# Redesigning a nanobody against an Aerococcus MarR regulator

The target was a MarR family transcriptional regulator from Aerococcus: MTSSESGCENYNHALNIYQSLVRLYRRNLQDTSQALADLSCQINVPQFDLLSYICEHPETNQQEIAIQLCVTKGNVSQLLHKLEENGYIKKEVQGRSHRLFPTSKGKELYEEIAYDLSNFQRSFFNALDNEELATLDQLLAKVCQDHLNK

The starting nanobody, numbered sequentially along its chain, was: QVQLQESGGGLVQAGGSLRLSCTTSGLTSKLWSVSWFRQAPGEEREFVGAIHLGSGSTDYADSVKGRFTISRDNAKNTFYLQMNSLKTEDTAVYYCAALFGDGSRDAGVYRYWGQGTQVTVSS

Predicted complex (target, then binder):
């Protein structure tokens, strides 16, 4: 009777955190999808996430993206095709792999969207002060890193 | 794609009233804020007030609180600045601006501006 109470409490916190992450993600996704509609008509959230990763990590490749964004290689390939088709990225062959780079057009789109979205994301977390926000960022990064090591 | 246009400026006597309009396009989501700033010759742009499209929350500079009111029409495409009890120090070019997210009192964070409308308050 007494031995499982601590374990039950720990389990309840993890379950509550999971539910909160799902709710926050869904709300944030709806809001950022609307933001992209207002700011640009040709790119959706997954495409923007991919474009921003490539802008921030030039010379990356498809395998690294799949790992870092937690998406399948097939999905990454589909998104890359769309971004390349629209002229936002380019591929350069280096040995047996492709290196990915933003074009000038892609970089400009990223910079326009990133500025407005970063202001929105700051507002999204207004219930947290700067110290709380930094702590949340660190805790989430710790959990994310643990899963990437597996 | 985001555009703003002010209108309604003019000459008014001290103690009078004037209503400015800001017609917008491209602000389709409720996540935007629309703000009013003003600039007298040789001065920096000064925050006047803001409204958040989703919550309807308003914020006003102390110098105009109780005298100025921000509102929007039913179509949500036009925002108004009602200016009552005008003083000569309210003379300025008035600008509307838009920010995705909560409004800011810092003019430097805004990327979307109207062209401005002149308000002149005579004694």
């Amino acid at each position: 009777m007494t031995s499982s109470e601590s374990g039950c409490e720990n389990y309840n916190h993890a379950l509550n955190i999971y539910q909160s992450l799902v709710r926050l993600y869904r709300r944030n996704l709806q809001d950022t999808s609307q933001a992209l509609a207002d700011l640009s008509c040709q790119i959706n959230v997954p495409q923007f996430d991919l474009l921003s990763y490539i802008c921030e990590h030039p010379e990356t490749n498809q395998q690294e993206i799949a790992i870092q964004l937690c998406v399948t290689k097939g999905n990454v390939s589909q998104l890359l095709h769309k971004l390349e088709e629209n002229g936002y990225i380019k591929k350069e062959v280096q040995g047996r792999s492709h290196r990915l780079f933003p074009t000038s057009k892609g970089k400009e789109l990223y910079e326009e969207i990133a500025y407005d979205l970063s202001n929105f994301q700051r507002s999204f977390f207004n219930a947290l002060d700067n110290e709380e926000l930094a702590t949340l960022d660190q805790l989430l990064a710790k959990v994310c890193q643990d899963h990437l090591n597996k | 794609q985001v555009q703003l246009q002010e209108s309604g400026g003019g000459l008014v006597q001290a103690g009078g009233s004037l209503r400015l309009s800001c017609t917008t396009s491209g602000l389709t989501s409720k996540l935007w804020s629309v703000s009013w700033f003003r600039q007298a010759p040789g001065e920096e742009r000064e925050f006047v007030g803001a409204i958040h499209l989703g919550s309807g929350s308003t914020d006003y500079a102390d110098s105009v609180k109780g005298r100025f009111t921000i509102s929007r029409d039913n179509a949500k495409n036009t925002f108004y600045l009602q200016m009552n009890s005008l003083k000569t120090e309210d003379t300025a070019v008035y600008y509307c601006a838009a920010l995705f997210g909560d409004g800011s009192r810092d003019a430097g964070v805004y990327r979307y501006w109207g062209q401005g409308t002149q308000v002149t308050v005579s004694s």

All structures and effects on binding described here were computed, not measured.

## Candidate 1: R111D

In CDR3, the binder's Arg111 formed a salt bridge with the target's Asp116, hydrogen-bonded to the Glu112 backbone and rested against Tyr115. Modeling suggested that, upon R111D, the binder lost affinity for the target. The variant had no reliable bound pose, probably because a negative charge now faced an acidic patch. The starting design remained the parent sequence.

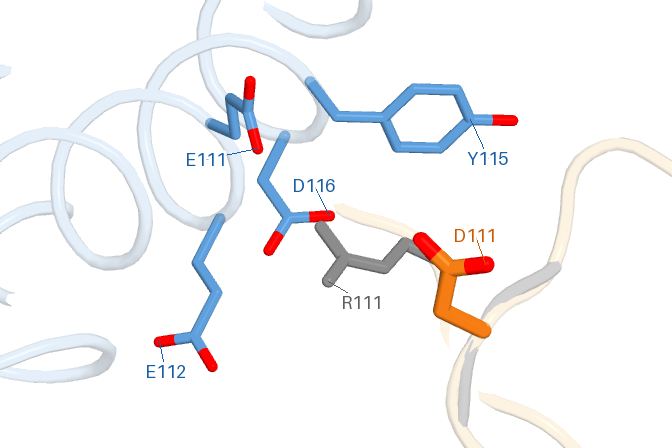
R111D overlaid on the parent pose, with the old side chain gray, the new one orange, and target Glu112, Tyr115 and Asp116 blue. Only one of the repeated predictions is pictured each time, with dashes for its possible hydrogen bonds; the text goes by what most predictions agree on, which may be fewer bonds.

## Candidate 2: S29Q, L31F and G108L

In CDR1, Ser29 touched the target's Gln34 and hydrogen-bonded to Asp38, while Leu31 lay against target Asp31 and Phe120. Gly108 in CDR3 grazed target Tyr115. Together, these replacements were predicted to be favorable for binding, and the candidate became the parent sequence.

Phe31 reached target Gln34, Ala35, Asp38 and Phe120, whereas Gln29 held no steady contact and Leu108 still only grazed Tyr115. Nearby, the binder's Lys30 took over from Thr28 in hydrogen-bonding to Gln34, and Trp32 let go of Asp38. The larger ring may have covered the helical surface better, though the replacements shared the credit.

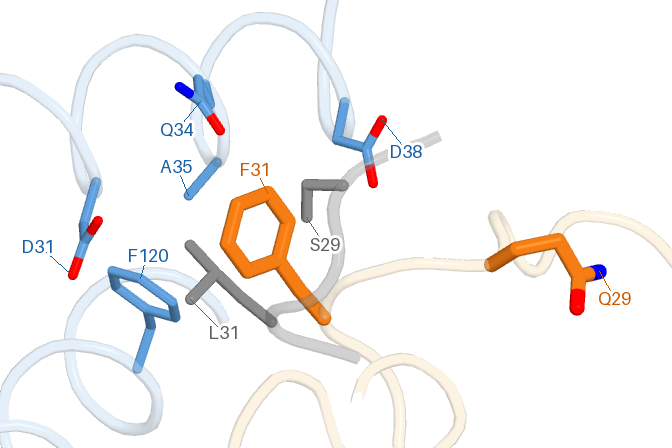
L31F and S29Q beside target Gln34, Ala35, Asp38 and Phe120.

## Candidate 3: L99N, F100D and L108K

In CDR3, Leu99 rested on target Asn119 and Leu108 skimmed Tyr115. Phe100 sat among target Ala35, Asp38, Leu39, Asp116 and Phe120. With these replacements, the binder appeared in the model to bind much less tightly, and they were dropped. No dependable pose emerged. Putting aspartate in a partly greasy site flanked by acids was a plausible cause.

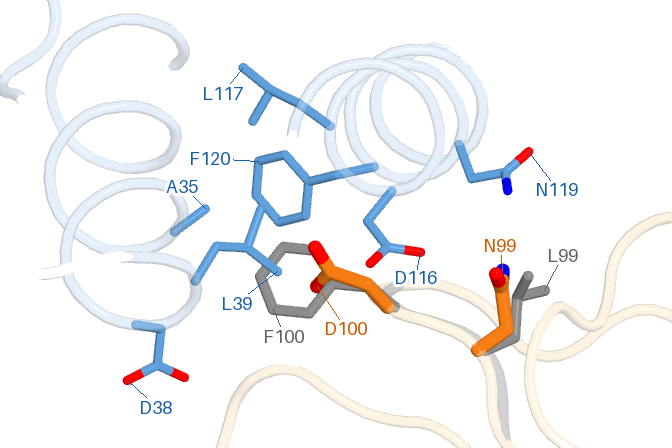
F100D and L99N overlaid on the parent pose near target Leu39, Asp116, Asn119 and Phe120.

## Candidate 4: T28K, F31K and L99S

The binder's Thr28 hydrogen-bonded to target Asp38, Phe31 covered the patch around Ala35 and Phe120, and Leu99 touched Asn119. This variant's predicted grip was far looser than before, so it was set aside. Its placement was uncertain, and acidic neighbors apparently did not make lysines good substitutes for the lost packing and hydrogen bonding.

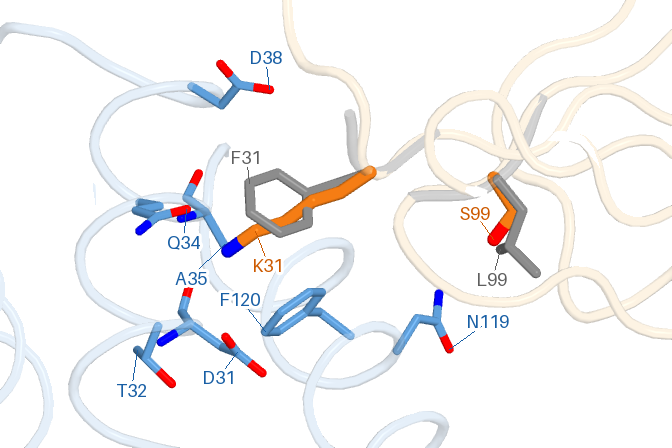
F31K and L99S overlaid on the parent pose near target Asp31, Ala35, Asn119 and Phe120.

## Candidate 5: T28K, F31R and D102S

Thr28 and Phe31 were replaced again, now with CDR3's Asp102, which touched target Ser123 and hydrogen-bonded to Asn126. Relative to the parent sequence, computed affinity was sharply lowered, and the parent was kept. No convincing complex formed. Arginine may have suited the ring's site poorly, and serine may have been too short to reach Asn126.

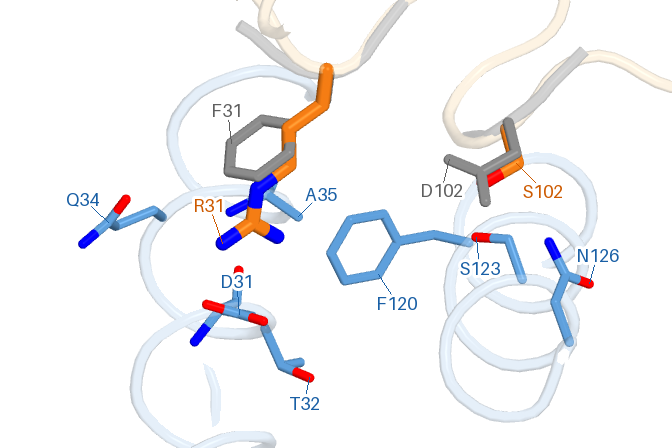
F31R and D102S overlaid on the parent pose near target Asp31, Phe120, Ser123 and Asn126.

## Candidate 6: G101M

Gly101 in CDR3 only brushed the target's Phe120 and Ser123. Modeling suggested that, upon G101M, the binder lost much of its affinity, and the replacement was discarded. The pose became unreliable. Glycine needs little room and permits unusual backbone angles, and either property could have mattered here.

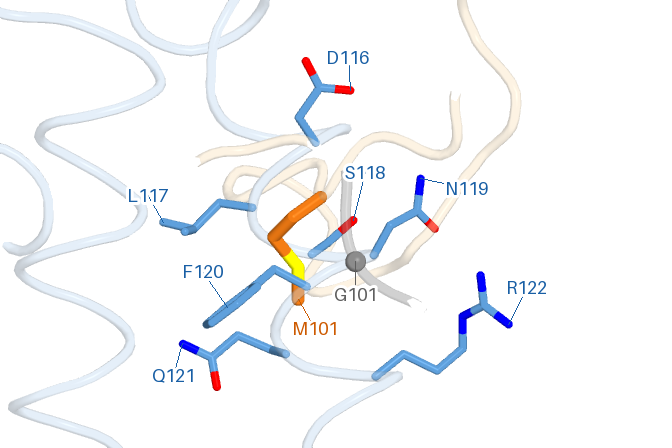
G101M overlaid on the parent pose near target Asn119, Phe120 and Arg122.

## Candidate 7: F100I and Y112L

The binder's Phe100 occupied the site between target Ala35, Leu39 and Phe120, while its Tyr112 touched and hydrogen-bonded to target Asp116. The pair was predicted to be strongly favorable for binding, and this became the parent sequence.

Ile100 kept the ring's contacts except Asp38, and its backbone hydrogen-bonded to target Asn119. Leu112 had no lasting contact. The binder's Thr28 regained its hydrogen bond to Gln34 as Lys30 lost its own. A compact, branched side chain may have seated the loop better, but neither replacement was tested alone.

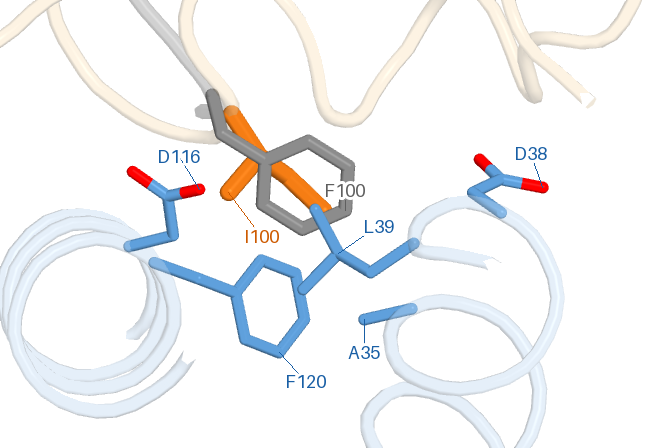
F100I among target Ala35, Leu39, Asp116 and Phe120.

## Candidate 8: F31L

The binder's Phe31 now lay across target Asp31, Gln34, Ala35 and Phe120. With F31L, the binder appeared in the prediction to bind far less tightly, so phenylalanine stayed. No trustworthy pose remained. Leucine had been accommodated in the starting design, which suggested that the revised interface had come to depend on the broader ring.

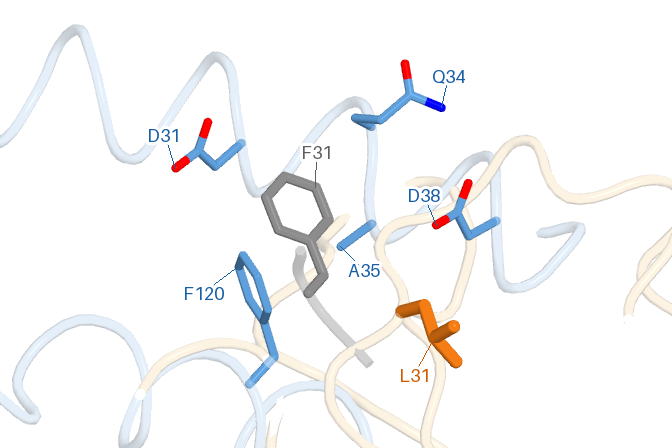
F31L overlaid on the parent pose near target Asp31, Gln34, Ala35 and Phe120.

## Candidate 9: L99M and I100V

The binder's Leu99 now touched target Tyr115, and Ile100 nestled against Ala35, Leu39, Asp116 and Phe120. The variant's modeled grip was much looser than before, and it was not kept. Although both replacements were conservative, the binder could not be placed with confidence. Valine may have underfilled the site, or methionine may have unsettled the loop.

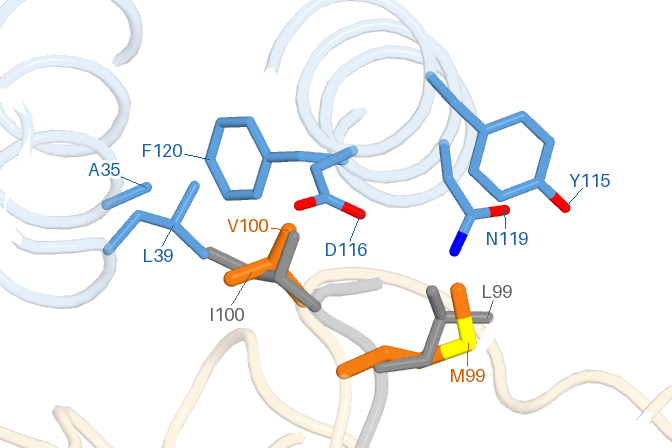
I100V and L99M near target Ala35, Leu39, Tyr115 and Phe120.

## Candidate 10: G101S

The binder's Gly101 lay just within reach of target Asn119, Phe120 and Ser123. G101S greatly lowered the computed affinity relative to the parent sequence, which was retained. There was no credible pose. With small, polar serine faring as poorly as methionine, the position seemed to need glycine's flexibility or lack of bulk.

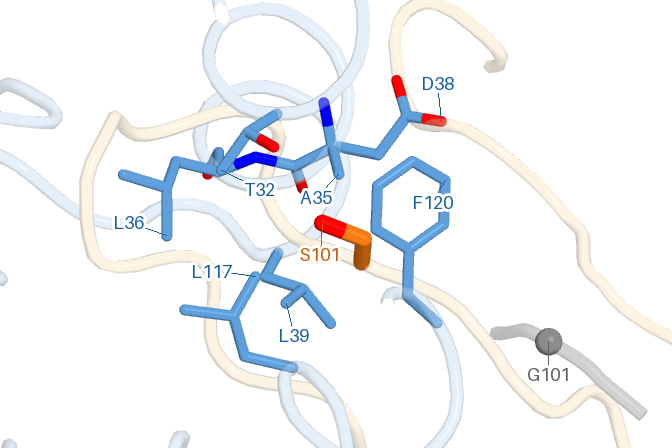
G101S overlaid on the parent pose near target Ala35, Leu39 and Phe120.

## Candidate 11: F31R, I100F and V109F

The binder's Phe31 and Ile100 both pressed on target Ala35 and Phe120, and Val109 in CDR3 leaned on Tyr115. Modeling suggested a large loss of affinity upon these replacements, and none was kept. The pose was unresolved. Phe100 had been tolerated earlier, so suspicion fell more on the charge at 31 or the added bulk at 109.

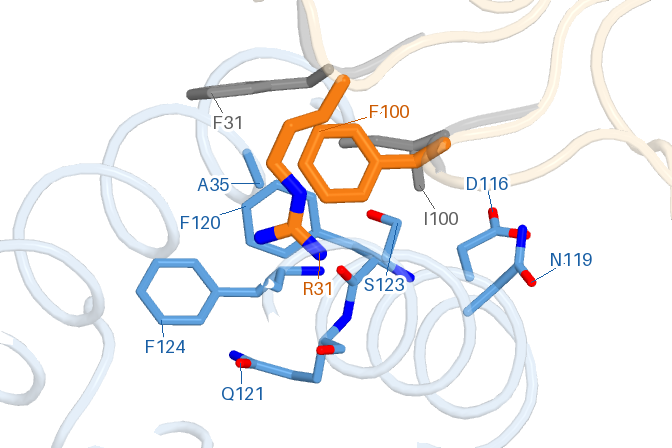
I100F and F31R overlaid on the parent pose near target Ala35, Asp116 and Phe120.

## Candidate 12: R111K

By now the binder's Arg111 touched target Glu112 and hydrogen-bonded to its backbone, but no longer paired with Asp116. R111K was predicted to be favorable for binding and entered the parent sequence.

Lys111 kept the backbone hydrogen bond and restored the salt bridge to Asp116. Together with R111D, this suggested that the site preferred a positive charge, with lysine fitting the current geometry better than arginine.

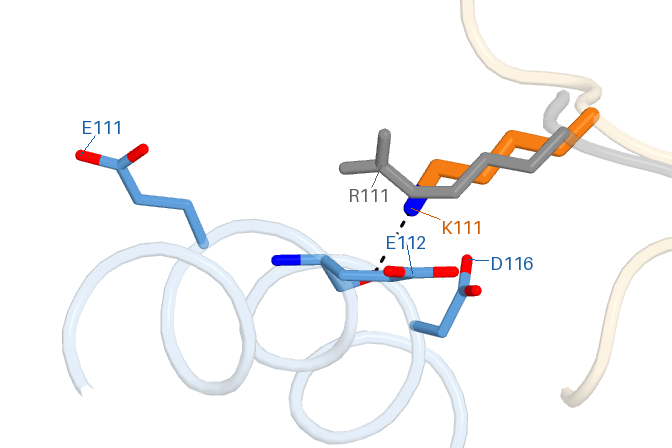
R111K beside target Glu111, Glu112 and Asp116.

## Candidate 13: F31G, I100V and G101S

The binder's Phe31 and Ile100 shared the surface around target Ala35 and Phe120, with Gly101 at its edge. With these replacements, the modeled binder appeared to bind far less tightly, and they were rejected. It found no well-defined pose, probably reflecting lost hydrophobic packing on top of a serine that had already been costly alone.

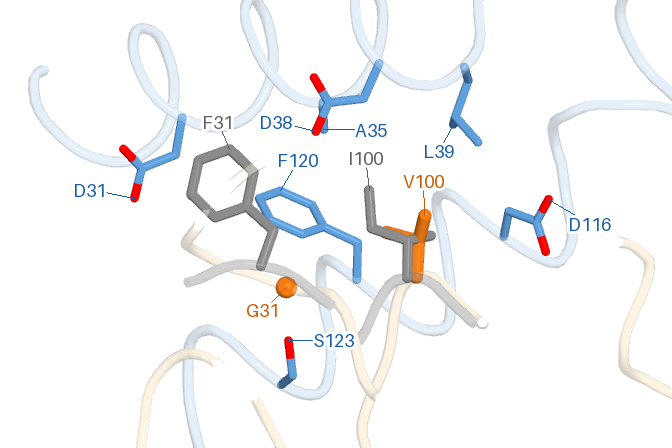
I100V and F31G overlaid on the parent pose near target Asp31, Ala35, Leu39 and Phe120.

## Candidate 14: W32E and D102F

Trp32 in CDR1 hydrogen-bonded to target Asp38 and lay against it and Leu39. The binder's Asp102 hydrogen-bonded to target Asn126 and, through its backbone, Asn119. The variant's predicted grip was far looser than before, leaving the parent sequence unchanged. Its pose was indeterminate. Glutamate could have repelled Asp38, while phenylalanine's ring could not supply the hydrogen bond to Asn126.

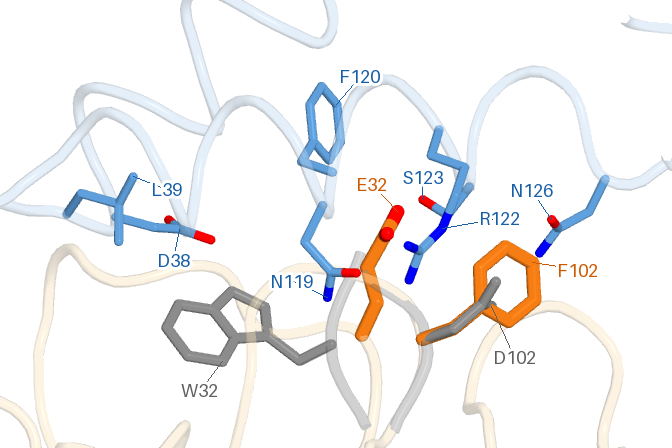
D102F and W32E overlaid on the parent pose near target Asp38, Leu39, Asn119 and Asn126.

## Candidate 15: L99Y and G101I

Both residues made only glancing contact, Leu99 with target Tyr115, Asp116 and Asn119, and Gly101 with Asn119, Phe120 and Ser123. Relative to the parent sequence, computed affinity fell steeply, and the pair was dropped. No reliable pose was found. Losing Gly101 again was a likely cause, leaving tyrosine's own effect unknown.

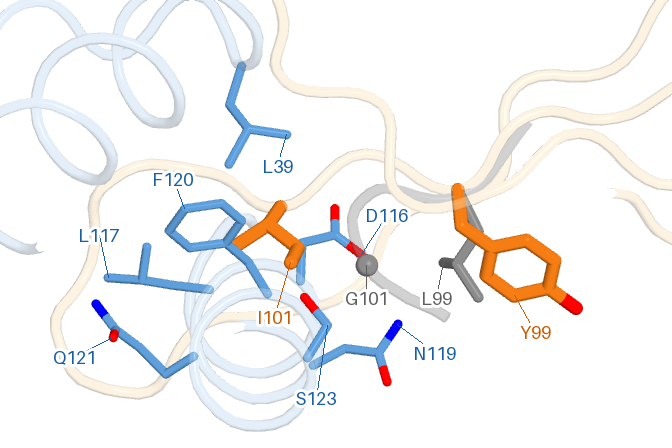
G101I and L99Y overlaid on the parent pose near target Asp116, Asn119, Phe120 and Ser123.

## The resulting design

Candidate 12 was the best overall, carrying S29Q, L31F, F100I, G108L, R111K and Y112L. It was predicted to bind far better than the starting nanobody, with moderate confidence in the modeled interface.

Its sequence was: QVQLQESGGGLVQAGGSLRLSCTTSGLTQKFWSVSWFRQAPGEEREFVGAIHLGSGSTDYADSVKGRFTISRDNAKNTFYLQMNSLKTEDTAVYYCAALIGDGSRDALVYKLWGQGTQVTVSS

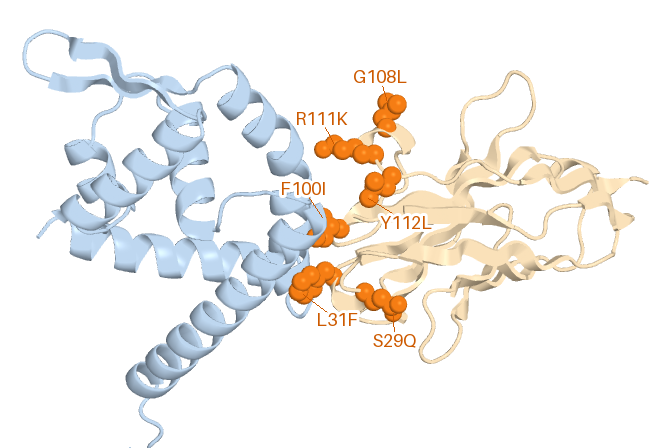
The final complex, with the target pale blue, the binder pale orange and side chains that differ from the start as orange spheres.

## What this target wants from a binder

The predictions favored hydrophobic coverage of the target's Ala35, Leu39 and Phe120, supplied by an aromatic ring at binder position 31 and isoleucine at 100. They also favored glycine at 101 and a positive charge at 111, preferably lysine, facing target Glu112 and Asp116.

Around that core, the binder's Thr28 and Trp32 offered hydrogen bonds to target Asp38, Asp102 reached Asn126, and Val109 rested on Tyr115. These looked worth preserving, as did Leu99, although none was changed alone.

The predictions argued against an acid at 111, any of the tested side chains at 101, and smaller or charged residues in place of Phe31 and Ile100, with the evidence at 100 coming only from combined replacements.